Antibody mutations at the surface of an S26 peptidase domain

The target is a peptidase S26 domain-containing protein from Robiginitomaculaceae, possibly one domain of a longer chain. The site is an arginine-rich surface formed mainly by strands and loops. The binder is an antibody Fv. All structures and binding effects described here come from computation, not from experiment.

Target sequence: MFEIVKVRGMSMHPTLAPGDYLILTKARSQMKNLRAGFVVVVDHPKFGIIVKRIKSRGANHIRLIGDGTTSTDSDRLGDIPLSWIKGRVRLIITPKGIRRL

Starting Fv: VH: EVQLQESGPSLVKPSQTLSLTCSVTGDSITDDEWSWIRKFPGNKLEYMGYIDYDGDTYYHPSLKSRISITRDTSKNQYYLQLNSVTTEDTATYYCASSAAFVWGAGTTVTVSS VL: DIVLTQSPATLSVTPGDSVSLSCRASQSVEEMLHWYQQKSHESPRLLIKYAKILKSGIPSRFSGSGSGTDFTLSINSVETEDFGMYFCQQSYGNLYTFGGGTKLEIK

Predicted complex (target, then binder):
Amino acid sequence: MFEIVKVRGMSMHPTLAPGDYLILTKARSQMKNLRAGFVVVVDHPKFGIIVKRIKSRGANHIRLIGDGTTSTDSDRLGDIPLSWIKGRVRLIITPKGIRRL
Amino acid sequence: EVQLQESGPSLVKPSQTLSLTCSVTGDSITDDEWSWIRKFPGNKLEYMGYIDYDGDTYYHPSLKSRISITRDTSKNQYYLQLNSVTTEDTATYYCASSAAFVWGAGTTVTVSS
Amino acid sequence: DIVLTQSPATLSVTPGDSVSLSCRASQSVEEMLHWYQQKSHESPRLLIKYAKILKSGIPSRFSGSGSGTDFTLSINSVETEDFGMYFCQQSYGNLYTFGGGTKLEIK
Repeated sequence: MFEIVKVRGMSMHPTLAPGDYLILTKARSQMKNLRAGFVVVVDHPKFGIIVKRIKSRGANHIRLIGDGTTSTDSDRLGDIPLSWIKGRVRLIITPKGIRRL
Repeated sequence: EVQLQESGPSLVKPSQTLSLTCSVTGDSITDDEWSWIRKFPGNKLEYMGYIDYDGDTYYHPSLKSRISITRDTSKNQYYLQLNSVTTEDTATYYCASSAAFVWGAGTTVTVSS
Repeated sequence: DIVLTQSPATLSVTPGDSVSLSCRASQSVEEMLHWYQQKSHESPRLLIKYAKILKSGIPSRFSGSGSGTDFTLSINSVETEDFGMYFCQQSYGNLYTFGGGTKLEIK
């Protein structure tokens, strides 16, 4: 139904912090309508589990960017096939409480 | 880096169709949302509409009867057509990448006899 | 459509003052709210995306806050280069809209 993923890096600062836990949805309506601005978790064959914001959407792929970085993330990560997306982040569990995305 | 450049006439007569071209470099128009935005005299901005990565279009309700946004993926260009213009359509017109937040330099169009 | 109401319409300040500009949405836009600056004879410049994220290269005296319907752009210690128009824009629905703008001018 849903998955829980722990945040480990600073690339999504200030939206996410290391130690935050993410609750993902894989609901078909959410996955079909992925667009720029959504935060997703990707299972990358080279880099493992990463969390990033969608920079742009194409027909069969997305491009990713971290909130605390420049646009160079999309060049380094390239086109991300939709099949690598584990889900869209909807809830963030922090030491201060739960925040919705 | 993505760059956008508007081109088209600077003067259009009332009742005619305003046609503008946006040429895009540094990204493919089959990604992102590609927008037309205008600024009126008096510094008011209007988001006219956009064409999505799959070719679907979304228009401001006040323009829906007279606006058309199309694209040519082989030229990496997208277009604005605004029918039946009046002097109230005098504005600076911008093309923009919605998701990348990049704007063209703008082109001023005057609607006058 | 989603109406964005910016206030005040005009804000007159002296360089060095700190200011806050308001944008209120007619319905929740979550965090899909962006802030632009437009100076005379220039294209609009993105300052803040997704309510709080400072665009690379924008001075840290700019910051954004809020979610849902109430958003604020803050400028800590206004500089002479900051005078101009400020617009909010939402991308929550399929029909994106701008606010009416706030003019920041020298007192």

Numbering runs sequentially along each chain. Residues marked heavy or light belong to the antibody, and all others to the target. Each step mutates the baseline, the best design so far, and is compared with it.

Step 1. Serine goes in place of light Tyr92, whose backbone hydrogen-bonds to Arg35 from CDR-L3. The predicted consequence for complex formation is a gain. The serine only grazes Arg35, but light Gly93 now makes a backbone hydrogen bond to it, suggesting that the loop can hold this arginine without the ring. The variant becomes the baseline.

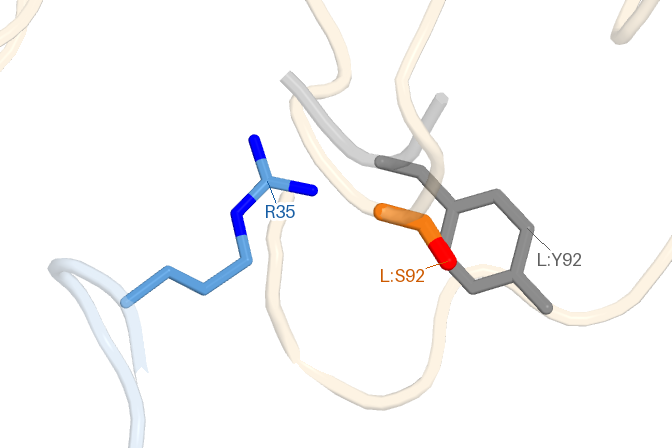
Serine in place of light Tyr92 near Arg35, with the old side chain gray, the new one orange and target residues blue. These views use one predicted model apiece and draw its polar contacts as dashes; some don't hold up in repeat predictions, and the text doesn't count them.

Step 2. Leucine goes in place of light Glu30, which forms salt bridges from CDR-L1 to Arg88 and Arg90. Swapped into the baseline, it is predicted to impair binding severely. No reliable pose emerges, perhaps because this design depends on charge pairing that leucine cannot supply. The baseline stands.

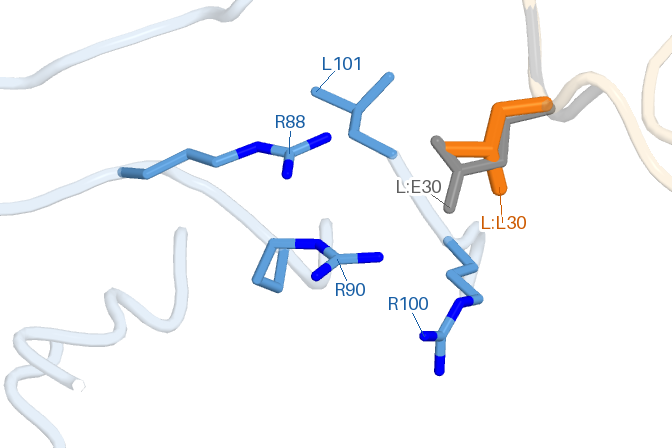
Leucine in place of light Glu30, overlaid on the baseline pose, with Arg88, Arg90 and Arg100.

Step 3. Tyrosine goes in place of heavy Asp31, glycine in place of heavy Ser98, and aspartate in place of light Asn94. The original residues respectively hydrogen-bond to His61, make no lasting contact, and graze Arg35. The modelled interaction gains strength. Heavy Tyr31 lies against Arg57, Gly58, His61 and Arg63 and hydrogen-bonds to Asp79, light Asp94 forms a salt bridge with Arg35, and heavy Gly98 remains without a steady partner. Broader packing and charge pairing could both contribute, and all three mutations are carried forward.

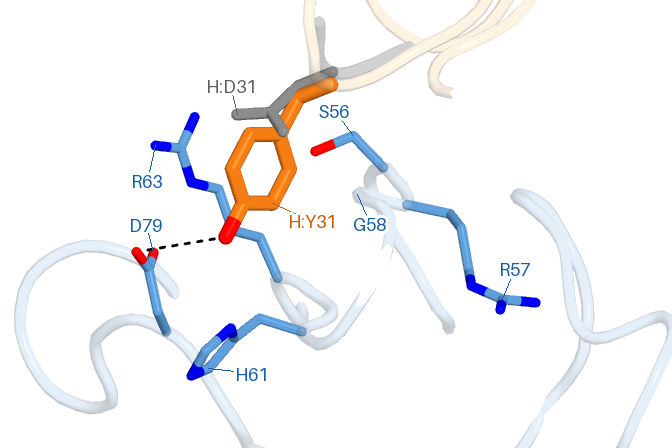
Tyrosine in place of heavy Asp31, with Arg57, Gly58, His61, Arg63 and Asp79.

Step 4. Asparagine goes in place of heavy Tyr31, the CDR-H1 residue spanning Arg57, Gly58, His61, Arg63 and Asp79. The computed effect on complex formation is a loss. Asparagine hydrogen-bonds to His61 and, through its backbone, to Ser56, and still rests on Arg63. However, heavy Asp32 loses its backbone bond to Arg57, and heavy Ala99 leaves Ser56. The new polar contacts apparently cannot replace the ring, so tyrosine stays.

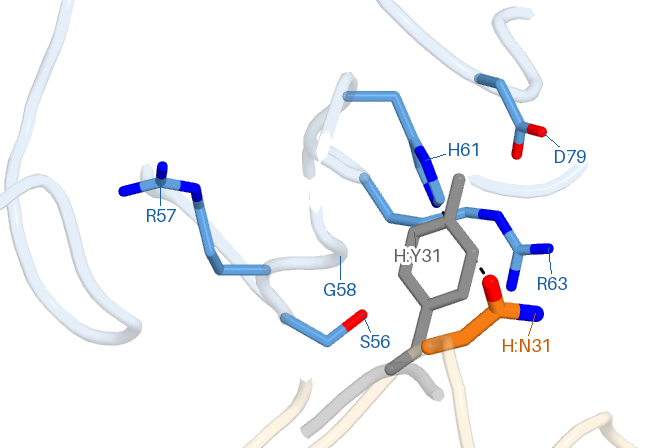
Asparagine in place of heavy Tyr31, with Ser56, His61, Arg63 and Asp79.

Step 5. Serine goes in place of heavy Tyr53 in CDR-H2, which hydrogen-bonds to Arg57 and covers Arg57, Gly58 and Ala59. The change is predicted to weaken binding sharply, and the complex cannot be placed with confidence. Serine keeps a hydroxyl but probably lacks the reach and flat surface needed to cover this stretch. The baseline is unchanged.

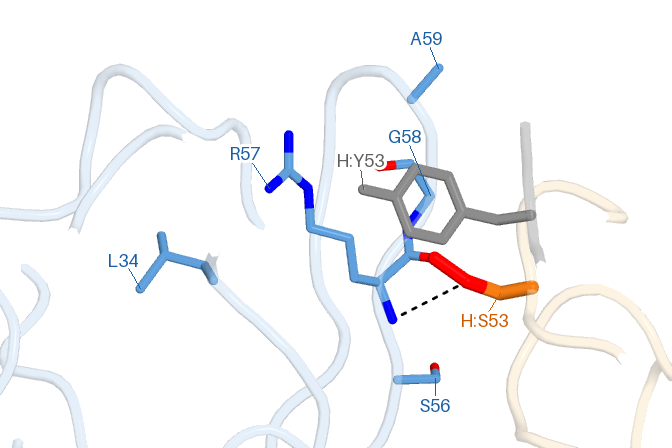
Serine in place of heavy Tyr53, with Arg57, Gly58 and Ala59.

Step 6. Leucine goes in place of heavy Tyr31, with its packing from Arg57 to Arg63 and its bond to Asp79. The modelled interaction loses strength against the baseline. Leucine packs only against Arg63, and heavy Ala99 again leaves Ser56. Hydrophobic bulk alone seems insufficient, and the mutation is dropped.

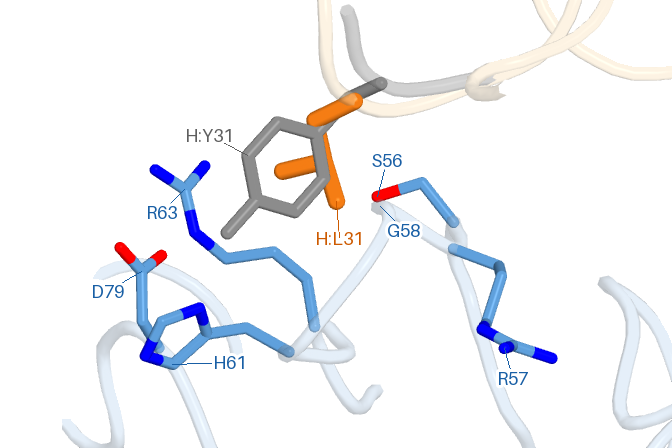
Leucine in place of heavy Tyr31, with Arg57, His61, Arg63 and Asp79.

Step 7. Tyrosine goes in place of heavy Asp54, tyrosine in place of light Glu30, and isoleucine in place of light Glu31. Light Glu30 pairs with Arg88 and Arg90, whereas heavy Asp54 only brushes Ala59, and light Glu31 brushes Arg53 and Leu101. The predicted consequence is a large loss. Heavy Tyr54 bonds to Arg57 and packs against Ala59, light Tyr30 rests on Arg100, and light Ile31 remains peripheral. Removing three acidic groups beside a basic surface may outweigh the added contacts, although no single mutation can be blamed. None is kept.

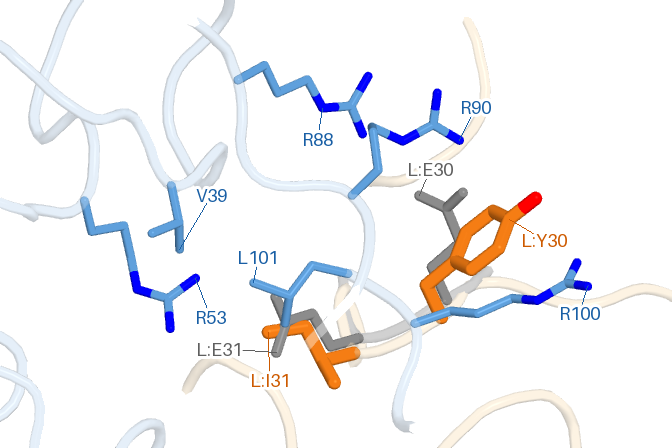
Tyrosine and isoleucine in place of light Glu30 and Glu31, with Arg53, Arg88, Arg90 and Arg100.

Step 8. Leucine goes in place of heavy Glu33, asparagine in place of light Tyr50, and valine in place of light Ile53. Heavy Glu33 grazes Arg35, and light Ile53 lies against Asp67. Light Tyr50, in CDR-L2, packs against Gly37 and Arg53 and hydrogen-bonds to the Gly37 backbone. Together the changes are predicted to impair binding greatly, leaving no dependable pose. Smaller CDR-L2 side chains may leave a gap, but the effects cannot be separated. The baseline stands.

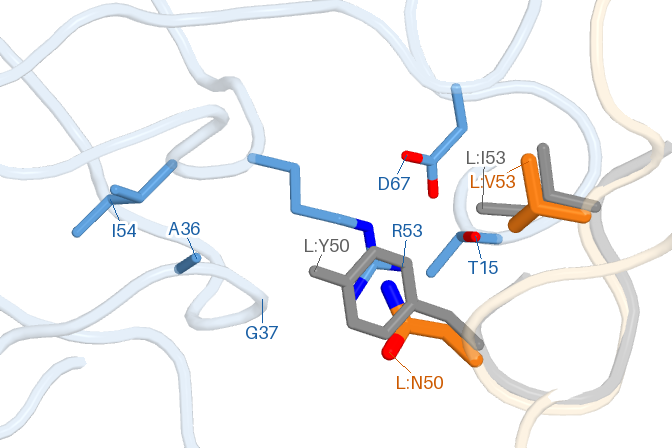
Asparagine and valine in place of light Tyr50 and Ile53, overlaid on the baseline pose, with Gly37, Arg53 and Asp67.

Step 9. Asparagine goes in place of heavy Asp54, which has only marginal contact with Ala59. The modelled interaction keeps about the same strength. Asparagine is equally peripheral, suggesting that this particular charge matters little. Aspartate is retained.

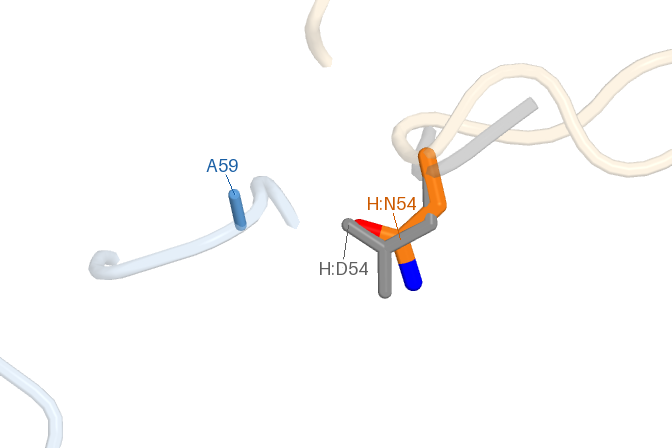
Asparagine in place of heavy Asp54, beside Ala59.

Step 10. Serine goes in place of heavy Tyr31, which reaches across His61 and Arg63 to Asp79. The computed result for complex formation is a loss. Serine makes only a backbone bond to Ser56, and heavy Ala99 loses its packing there. As with asparagine, a short polar side chain appears unable to cover the patch. Tyrosine remains.

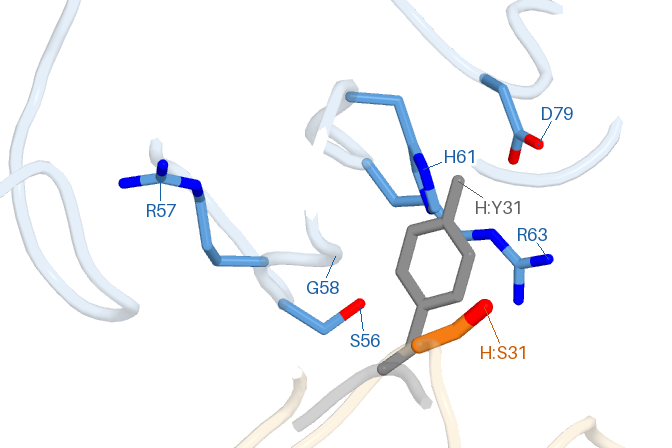
Serine in place of heavy Tyr31, with Ser56, His61, Arg63 and Asp79.

Step 11. Arginine goes in place of light Tyr50, glutamine in place of light Ser92, and tryptophan in place of light Gly93. The tyrosine sits on Gly37 and Arg53, and in this baseline both of the others bond to Arg35 through their backbones. Binding is predicted to fall steeply, and no convincing pose is found. Repulsion from Arg53 and crowding of CDR-L3 are both plausible causes. The set is discarded.

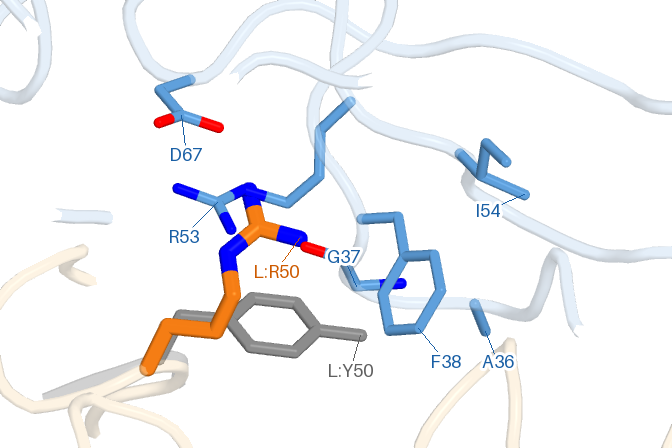
Arginine in place of light Tyr50, overlaid on the baseline pose, with Gly37, Arg53 and Asp67.

Step 12. Leucine goes in place of light Met32, which rests against Gly37 and Phe38. The computed interaction is about as strong as before. Leucine keeps the Gly37 contact but not that with Phe38, so a similar hydrophobic side chain seems adequate. Methionine stays.

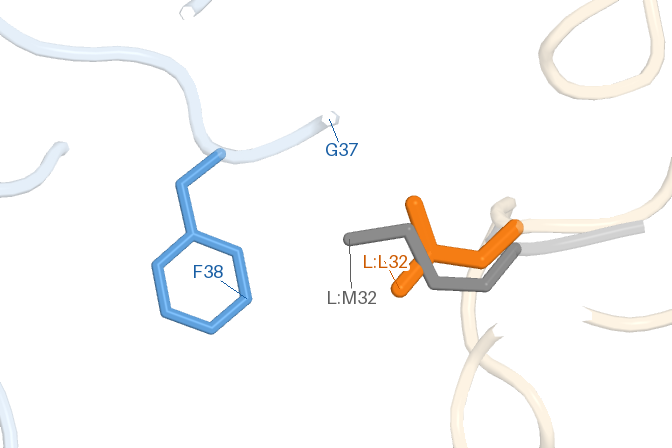
Leucine in place of light Met32, with Gly37 and Phe38.

Step 13. Aspartate goes in place of heavy Tyr31, glutamine in place of heavy Asp32, and phenylalanine in place of light Tyr96. These residues respectively cover the patch around His61, bond backbone to backbone with Arg57, and skim Arg35. The predicted outcome is a large loss, with no trustworthy pose. Removing the heavy Tyr31 ring probably contributes, given steps 4, 6 and 10, but the other mutations may too. The baseline is unchanged.

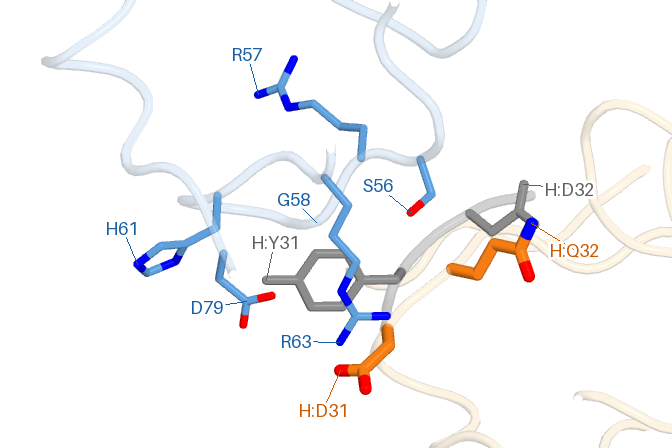
Aspartate and glutamine in place of heavy Tyr31 and Asp32, overlaid on the baseline pose, with Arg57, His61 and Arg63.

Step 14. Threonine goes in place of light Tyr50, the partner of Gly37 and Arg53. Introduced into the baseline, it is predicted to impair binding severely. Threonine scarcely reaches Arg53, the Gly37 contacts disappear, and the pose shifts. The tyrosine thus appears to help seat the antibody, and its removal could account for much of steps 8 and 11. It is retained.

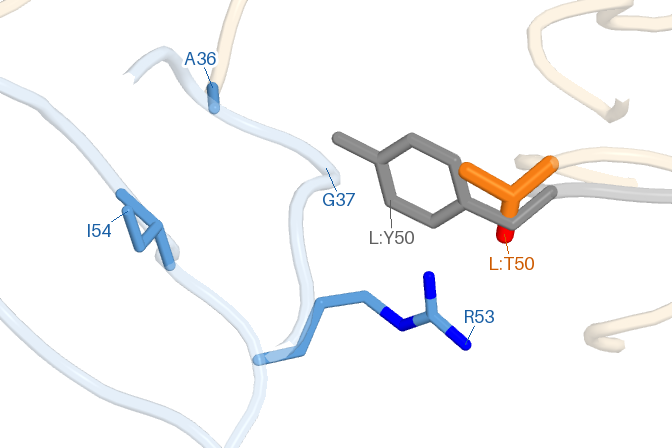
Threonine in place of light Tyr50, with Gly37 and Arg53.

Step 15. Leucine again goes in place of light Glu30, still paired with Arg88 and Arg90, in a baseline that now carries the step 3 mutations. The modelled interaction gains strength. Leucine packs against Arg100, light Glu31 settles against Leu101, and light Lys52 and Ile53 meet Pro14. The reversal from step 2 suggests that firmer anchoring elsewhere lets the light chain trade salt bridges for packing, although the contacts do not establish this. The variant becomes the baseline.

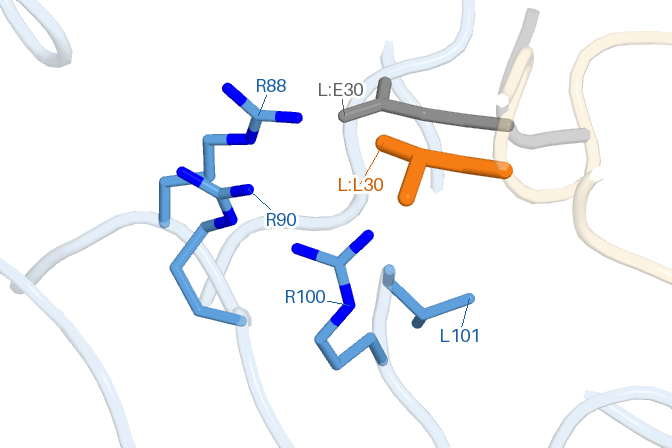
Leucine in place of light Glu30, with Arg88, Arg90, Arg100 and Leu101.

Step 16. Serine goes in place of light Leu30, arginine in place of light Tyr50, and tyrosine in place of light Asp94. The leucine rests on Arg100, the tyrosine on Gly37 and Arg53, and the aspartate now only grazes Arg35. The computed consequence is a large loss, and the pose is unresolved. This fits a need for light Tyr50, without excluding harm from the other changes. None is kept.

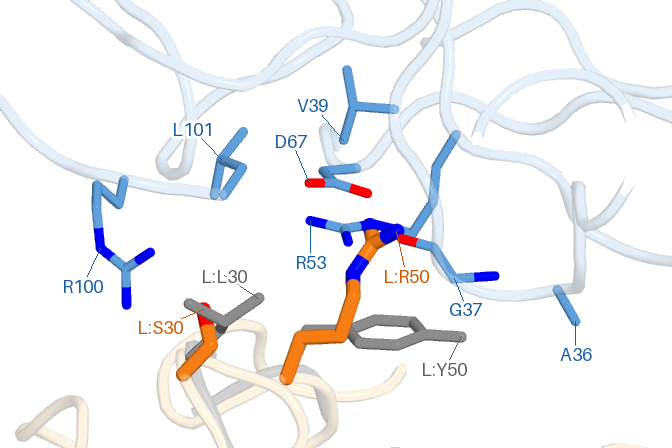
Serine and arginine in place of light Leu30 and Tyr50, overlaid on the baseline pose, with Gly37, Arg53 and Arg100.

Step 17. Leucine goes in place of heavy Tyr31, whose contacts from Arg57 to Asp79 persist in the baseline carrying light Leu30. The change is predicted to weaken binding greatly. Leucine merely brushes Arg57, Gly58 and Arg63, which may explain a larger penalty than in step 6, where it still packed against Arg63. The baseline stands.

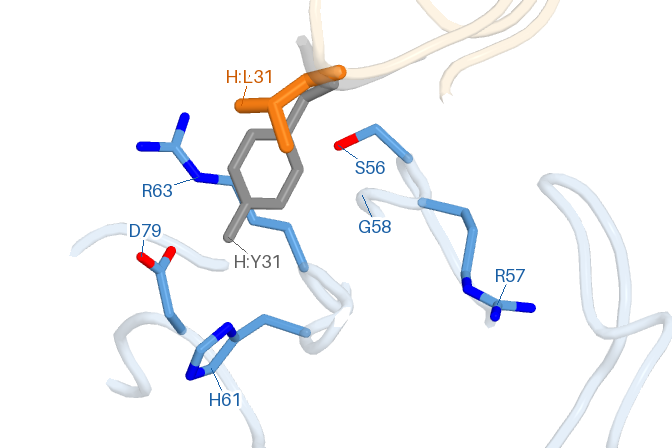
Leucine in place of heavy Tyr31, with Arg57, Gly58, Arg63 and Asp79.

The best design is that of step 15, carrying heavy Tyr31 and Gly98 and light Leu30, Ser92 and Asp94. Its interface is modelled with confidence, and it is predicted to bind far better than the starting Fv.

Final Fv: VH: EVQLQESGPSLVKPSQTLSLTCSVTGDSITYDEWSWIRKFPGNKLEYMGYIDYDGDTYYHPSLKSRISITRDTSKNQYYLQLNSVTTEDTATYYCASGAAFVWGAGTTVTVSS VL: DIVLTQSPATLSVTPGDSVSLSCRASQSVLEMLHWYQQKSHESPRLLIKYAKILKSGIPSRFSGSGSGTDFTLSINSVETEDFGMYFCQQSSGDLYTFGGGTKLEIK

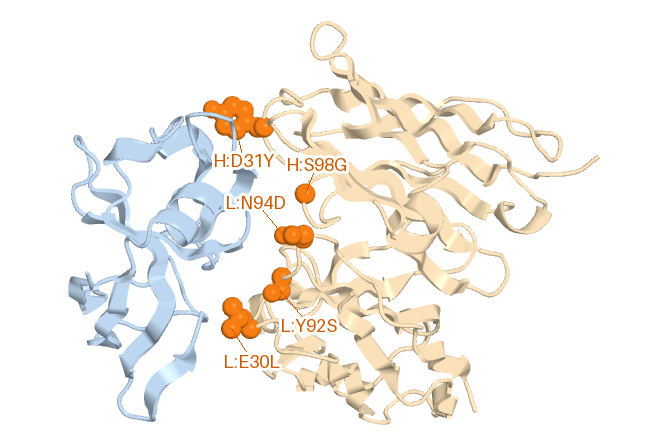
The final complex, with the target pale blue, the antibody pale orange and side chains that differ from the start as orange spheres.

Against this target, the predictions favor tyrosine at heavy positions 31 and 53, covering the stretch from Arg57 to Arg63, and at light position 50, over Gly37 and Arg53. Each combines a flat ring, suited to lying against arginine and glycine, with a hydrogen bond. Around them, the final model pairs heavy Asp27 with Arg63, heavy Glu33 with Arg35, and light Glu31 with Arg99. Arg35 also bonds to heavy Tyr50, light Tyr96 and the light Gly93 backbone. Light position 32 accepts methionine or leucine, and heavy position 54 aspartate or asparagine. Leucine at light position 30 is favored only with the step 3 mutations present. The predictions argue against smaller or aliphatic substitutes for the three central tyrosines and, less conclusively, against arginine facing Arg53 or the removal of several acidic residues at once.